# Substitutions in a minibinder against a YCII-related domain-containing protein

The target is a YCII-related domain-containing protein from Gammaproteobacteria.

Target sequence: MKQYAVVAYDYTDAEAIDRRIAHREAHLEGLRQLARQGHFLSGGAILNEEGKMIGSNAHFLFADRQALDAWLATEPYMTGRVWEDVNIREVRLFDPHG

Starting binder sequence: DLERAARRLRRALEPYLRGGSPEDRRRALRAFYQFVYAAREAGLSPEELRRRFLAAARSIDPSGPEGSAEEALDRFERDLRNSI

Predicted starting complex, target first:
């Protein structure tokens, strides 16, 4: 299993925030399911200086990049045009407890 | 637009506050999220935002239990903060 960092920024058009809201429930439920399967490690919203959500960052555990890409293709924020700029890197996460 | 977001919030809150379904709760949360961002765009303080929410909730059910509007706001704020 490999660790991946995903950093995504939202579309910036006037309707982008509406799409984020519309797809939020499905997005969160999908991530909860991944967490139960051990595939979602950590993450949260990226905020601007006013505290507005402008993107997402997360760490995942997948067998390889192909497995991550297959999941991402079905992700509600991808299919719903919430995330525009998605950057993925394999990482090695530091465990401060271990 | 803040006033449009406020009207959507009031409409979504009514079914939820009157003992609505889980779907009514989801719609109210979505309208709350839209209202929060519209309020921030308009420069409202967190205190002004809370005051407008509470006014709307109380106007829908003025005879409701003490604190029910505040409880709804607390739940929605917690849900909004738990985002990705």

All structures and binding effects described here are computed, not measured.

## Helix 2 and the C-terminal loop of the binder

The first candidate, Arg26Pro/Glu41Asp/Ile84Phe, is predicted to impair binding relative to the starting design, which remains the baseline. In that design, binder Arg26 and Glu41 on helix 2 form salt bridges with target Glu25 and Lys52, while the binder's terminal Ile84 rests against target Leu31, Phe40, Gly43 and Gly44. The candidate cannot be placed reliably on the target. Proline may distort the helix and phenylalanine may crowd the terminal pocket, but neither effect is isolated.

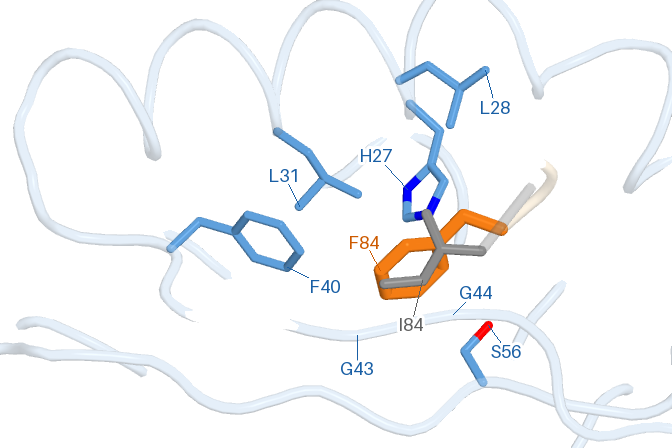
Ile84Phe is shown near target His27, Leu31 and Phe40, with the old side chain gray, the new one orange and target residues blue. These views use one predicted model apiece and draw its polar contacts as dashes; a bond that most other predictions lack is treated as absent in the text.

Arg30Glu, on helix 2, is predicted to improve binding and is carried forward. Both side chains lie against target Ile21, and binder Leu80 gains a contact with target Met53. The local contact does not explain the gain, although the charge reversal may ease repulsion within this arginine-rich helix.

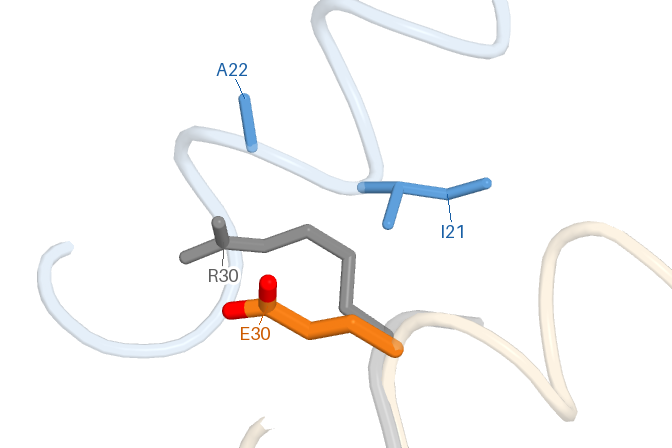
Arg30Glu is shown with target Ile21 and Ala22.

Arg26Lys leaves predicted affinity about the same and is not retained. In the new baseline, the arginine only grazes target Glu25, whereas lysine forms a salt bridge with it. Such a pair may gain little over leaving both charges in water.

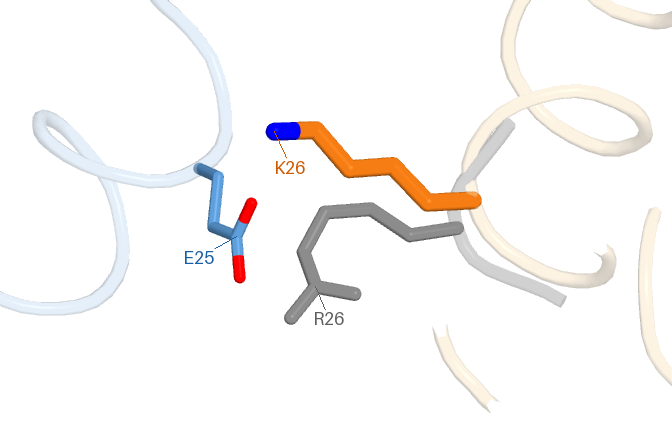
Arg26Lys is shown beside target Glu25.

With Ser83Phe, in the C-terminal loop, predicted affinity decreases sharply. The serine hydrogen-bonds to target Arg24, touches target Met53 and pairs its backbone with that of target Ala45. No dependable bound arrangement emerges for the candidate, suggesting that a bulky ring cannot replace this small polar side chain.

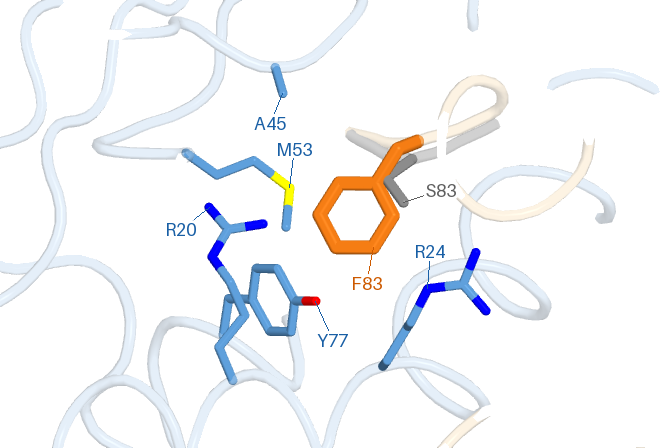
Ser83Phe is shown among target Arg20, Arg24, Ala45 and Met53.

Gln34Lys, on helix 2, is computed to be roughly neutral, and the baseline stands. Lysine preserves the glutamine's contact with target Ile21 and adds a salt bridge to target Asp18. Here too, an extra ion pair brings no clear benefit.

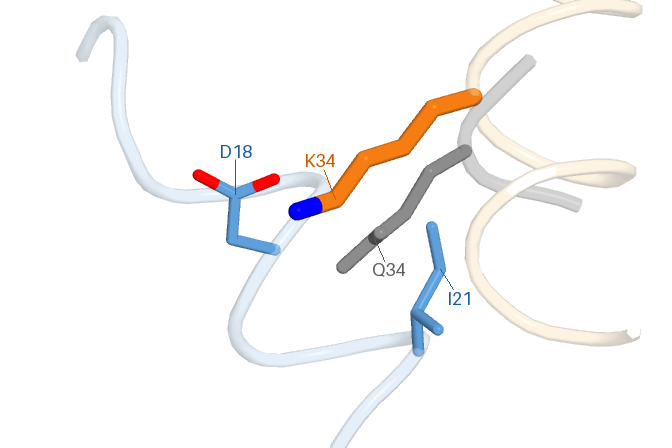
Gln34Lys is shown with target Asp18 and Ile21.

The Ser83Tyr candidate is expected to be a much weaker binder. Its placement is uncertain, so the fate of the serine's contacts with target Arg24, Ala45 and Met53 is unknown. Tyrosine offers a hydroxyl yet fares poorly like phenylalanine, which points to size as the likely problem.

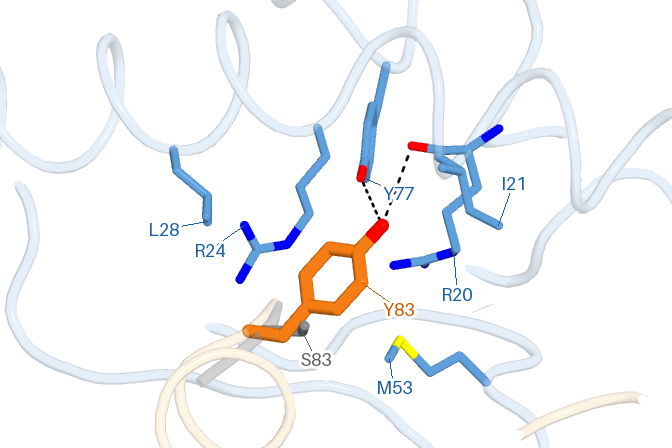
Ser83Tyr is shown among target Arg20, Arg24, Met53 and Tyr77.

Tyr33Val/Glu41Asp/Ser83Leu is computed to be strongly unfavorable. On helix 2, valine keeps the tyrosine's contacts with target Ile17 and Ile21 but no longer reaches target Arg24 or Met53, while aspartate maintains the bridge to target Lys52. Leucine touches target Ile21, Arg24 and Met53 but lacks the serine's hydrogen bonds. Among other shifts, binder Asp79 loses its bond to target Arg24, and binder Glu30 approaches the like-charged target Asp18. The result fits a need for a small residue at binder position 83, though the valine may contribute.

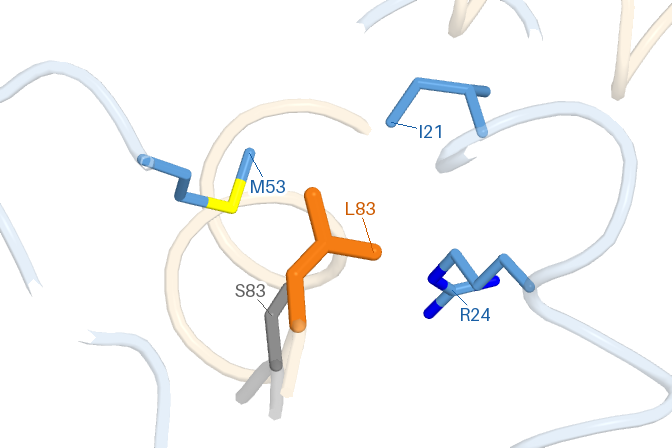
Ser83Leu is shown with target Ile21, Arg24 and Met53.

Ile84Tyr is expected to hurt binding severely, and the baseline keeps isoleucine. That residue occupies the pocket by target Leu31 and Phe40, with its backbone hydrogen-bonded to target Arg20 and His27. The candidate yields no trustworthy complex, perhaps because a long, flat ring fits poorly where a compact, branched side chain sits.

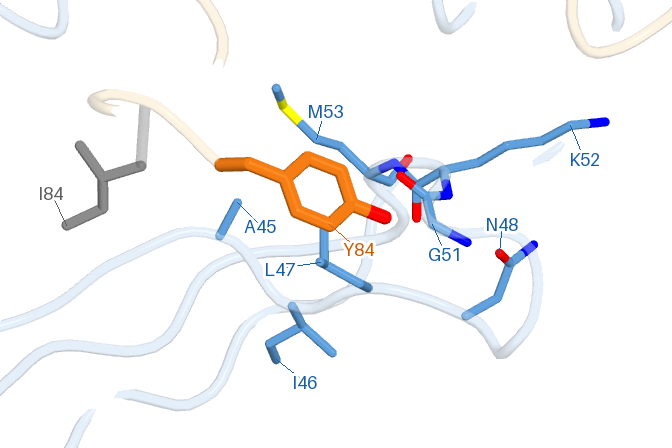
Ile84Tyr is superimposed on the baseline's pose, with target Ala45, Ile46, Leu47 and Met53 among the residues drawn.

## Around target Arg24

Predicted affinity increases with Leu29Phe, which joins Arg30Glu in the baseline. The leucine on helix 2 has no persistent contact with the target, whereas phenylalanine reaches target Arg24. Aromatic rings pair well with both the flat charged group and the hydrocarbon stem of arginine, so this added packing plausibly accounts for the gain.

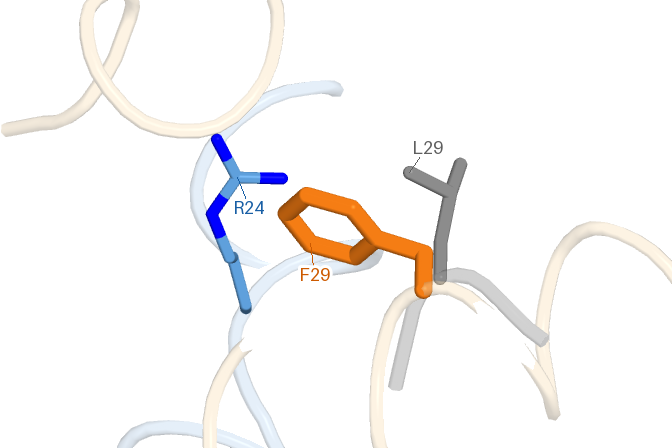
Leu29Phe is shown beside target Arg24.

Asp79Glu, on helix 4, has no clear predicted effect and is not kept. The backbone hydrogen bond to target Arg24 persists, and the longer side chain adds a salt bridge to the same residue. The cost of immobilizing and desolvating the glutamate may cancel that attraction.

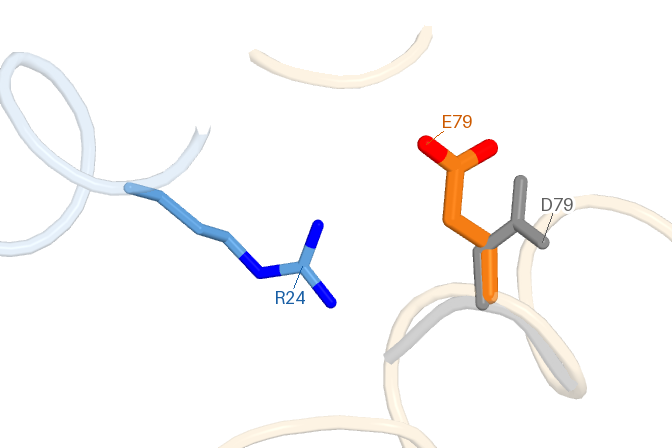
Asp79Glu is shown with target Arg24.

## Charged and aromatic residues of binder helix 2

Glu41Asp alone is expected to make little difference, leaving the baseline as it is. The shorter acid still pairs with target Lys52 but sits near the negative charge of target Glu50. Meanwhile, binder Tyr37 gains a hydrogen bond to the backbone of target Met53, and these changes may offset one another.

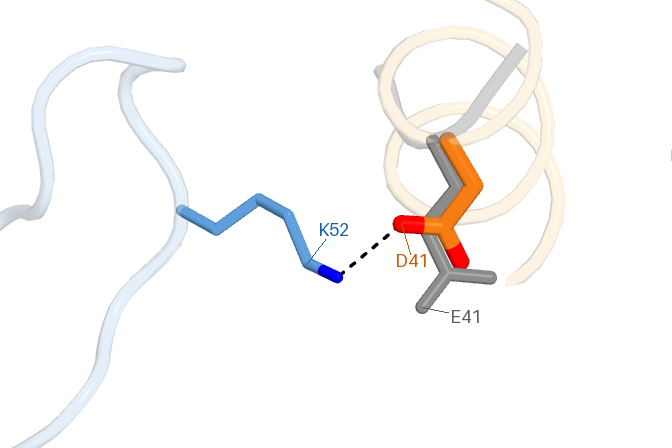
Glu41Asp is shown beside target Lys52.

The Arg26Lys/Gln34Lys/Glu41Asp candidate is expected to be a stronger binder and becomes the baseline. Binder Lys26 lies against target Glu25, binder Lys34 replaces a hydrogen bond to target Asp18 with a salt bridge, and binder Asp41 holds target Lys52 despite the nearby Glu50. Binder Tyr37 bonds to the backbone of target Met53 and binder Arg40 meets target Glu50, although binder Tyr33 loses touch with target Arg24. Each substitution is about neutral alone, with the lysines tested before Leu29Phe, so the gain may reflect small effects adding up and cannot be assigned to any one.

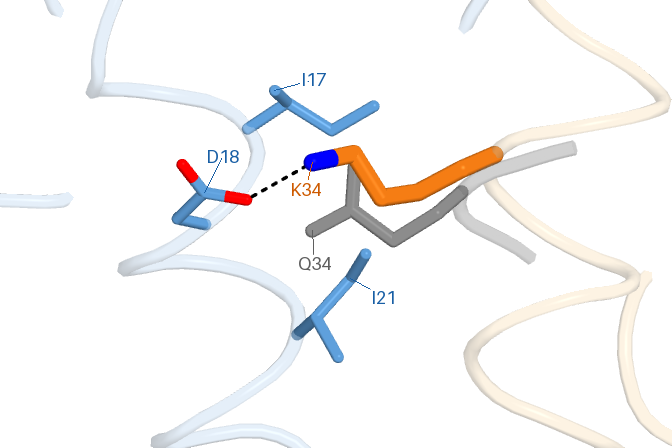
Gln34Lys is shown with target Ile17, Asp18 and Ile21.

Tyr33Glu is predicted to impair binding greatly. The tyrosine covers a hydrophobic patch formed by target Ile17, Ile21 and Met53, of which glutamate reaches only Ile21. Binder Tyr37 also loses its hydrogen bond, while binder Lys26 gains a salt bridge to target Glu25. Placing a charge where a broad ring covered nonpolar surface probably costs far more than that bridge returns.

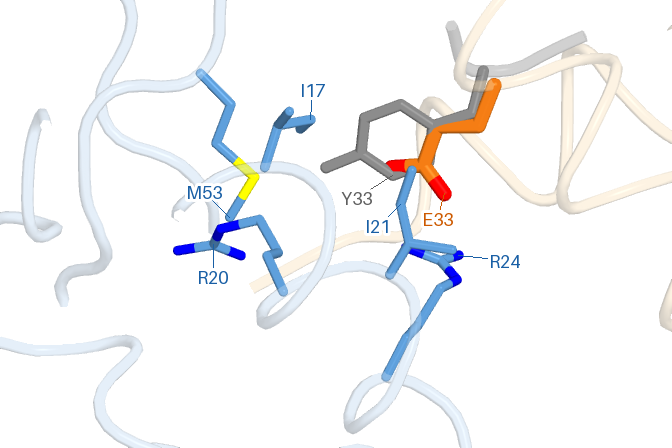
Tyr33Glu is shown among target Ile17, Ile21, Arg24 and Met53.

## The pocket at target Leu31 and Phe40

Ile84Tyr, made on the current baseline, is again computed to be highly unfavorable. This time a complex is modelled, in which tyrosine keeps the pocket contacts, also touches target His27 and Ser56, and bonds to the backbone of target Asn57. However, its own backbone exchanges a bond to target His27 for one to target Tyr77, and binder Asn82 loses its bond to target Arg24. The ring may fit only by displacing the loop, so additional contacts need not mean a better fit.

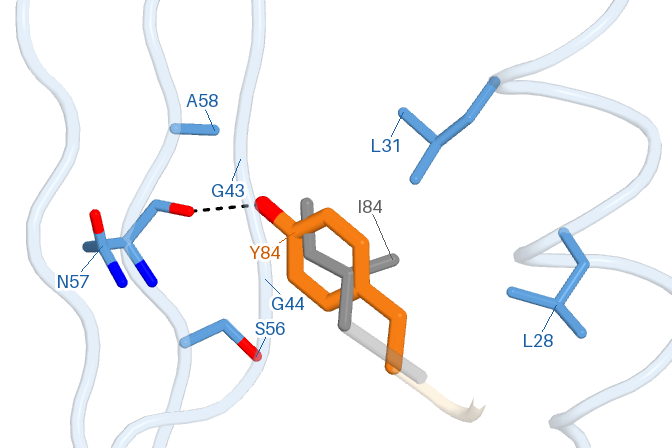
Ile84Tyr is shown among target Leu28, Leu31, Ser56 and Asn57.

With Ile84Asn, predicted affinity decreases steeply, and the binder has no well-defined position on the target. Asparagine is close to isoleucine in size, but its amide is presumably ill suited to burial against target Leu31 and Phe40. The pocket thus appears to select for hydrophobicity as well as shape, and isoleucine stays.

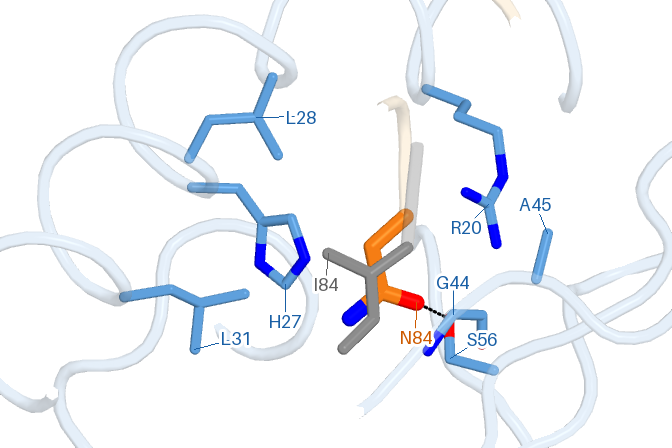
Ile84Asn is shown with target Arg20, His27, Leu31 and Gly44.

## The surface at target Ile21 and Met53

Glu30Gln/Tyr33Glu/Lys34Arg is expected to hurt binding. Binder Gln30 and Arg34 preserve the contacts with target Ile21, and the arginine keeps the bridge to target Asp18. Binder Glu33 again gives up target Ile17 and Met53, and binder Tyr37 loses its hydrogen bond. Given its effect alone, Tyr33Glu is the probable cause, though the contacts do not clearly explain why the penalty is smaller here.

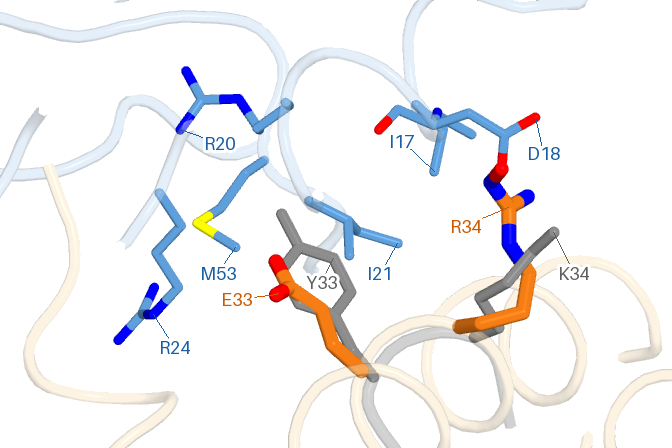
Tyr33Glu and Lys34Arg are shown with target Ile17, Asp18, Ile21 and Met53.

Leu80Trp, on helix 4, is computed to be unfavorable. Leucine and tryptophan both rest on target Met53, so the larger residue gains no new partner. The contacts leave the loss unexplained, though crowding is possible.

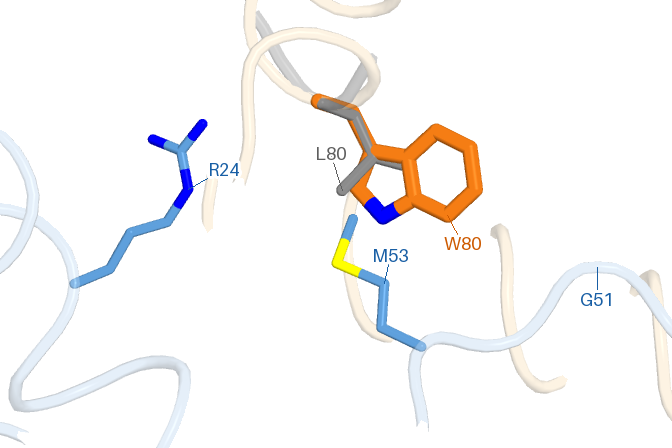
Leu80Trp is shown near target Arg24, Gly51 and Met53.

Glu30Gln/Tyr37Phe/Asn82Ser is predicted to impair binding severely. Lacking the hydroxyl, binder Phe37 loses the bond to the backbone of target Met53, and it leaves target Ile17 to lie against Gly51 and Lys52. Binder Tyr33 bonds to that backbone instead. Binder Gln30 adds a bond to the backbone of target Asp18, and binder Ser82 engages target Arg24 through its side chain in place of the earlier backbone bond. Binder Phe29 also moves from target Arg24 to Ile21. Helix 2 seems to settle differently, but no single substitution can be held responsible.

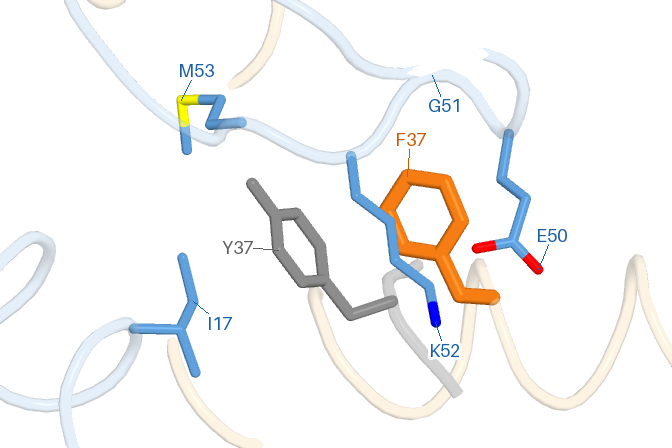
Tyr37Phe is shown among target Ile17, Gly51, Lys52 and Met53.

## The whole interface

The best design carries Arg26Lys/Leu29Phe/Arg30Glu/Gln34Lys/Glu41Asp. It is expected to be a much stronger binder than the starting design, and its interface is modelled with confidence.

Final binder sequence: DLERAARRLRRALEPYLRGGSPEDRKRAFEAFYKFVYAARDAGLSPEELRRRFLAAARSIDPSGPEGSAEEALDRFERDLRNSI

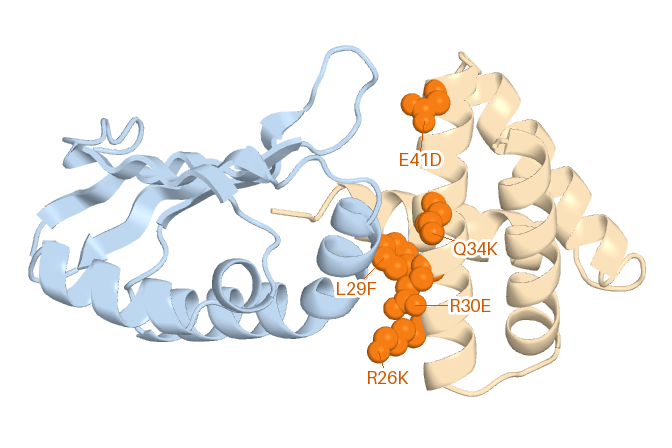
The final complex is shown with the target pale blue, the binder pale orange and side chains that differ from the start as orange spheres.

The predictions favor a closely fitted C-terminal loop on the binder. Position 83 suits a small hydrogen-bonding residue, serine, beside target Arg24 and Ala45. Position 84 suits a compact hydrophobic residue, isoleucine, against target Leu31 and Phe40. On helix 2 they favor aromatic side chains: Phe29 against target Arg24, Tyr33 across target Ile17, Ile21 and Met53, and probably Tyr37 with its hydroxyl on the target backbone. Around this core, they prefer glutamate to arginine at binder position 30, together with the combination of Lys26, Lys34 and Asp41 facing target Glu25, Asp18 and Lys52.

The predictions disfavor bulky residues at binder position 83, tyrosine or asparagine at 84, glutamate at 33 and tryptophan at 80. An isolated extra salt bridge is expected to offer little, whereas preserving the hydrophobic coverage and the loop's hydrogen bonds appears to matter most.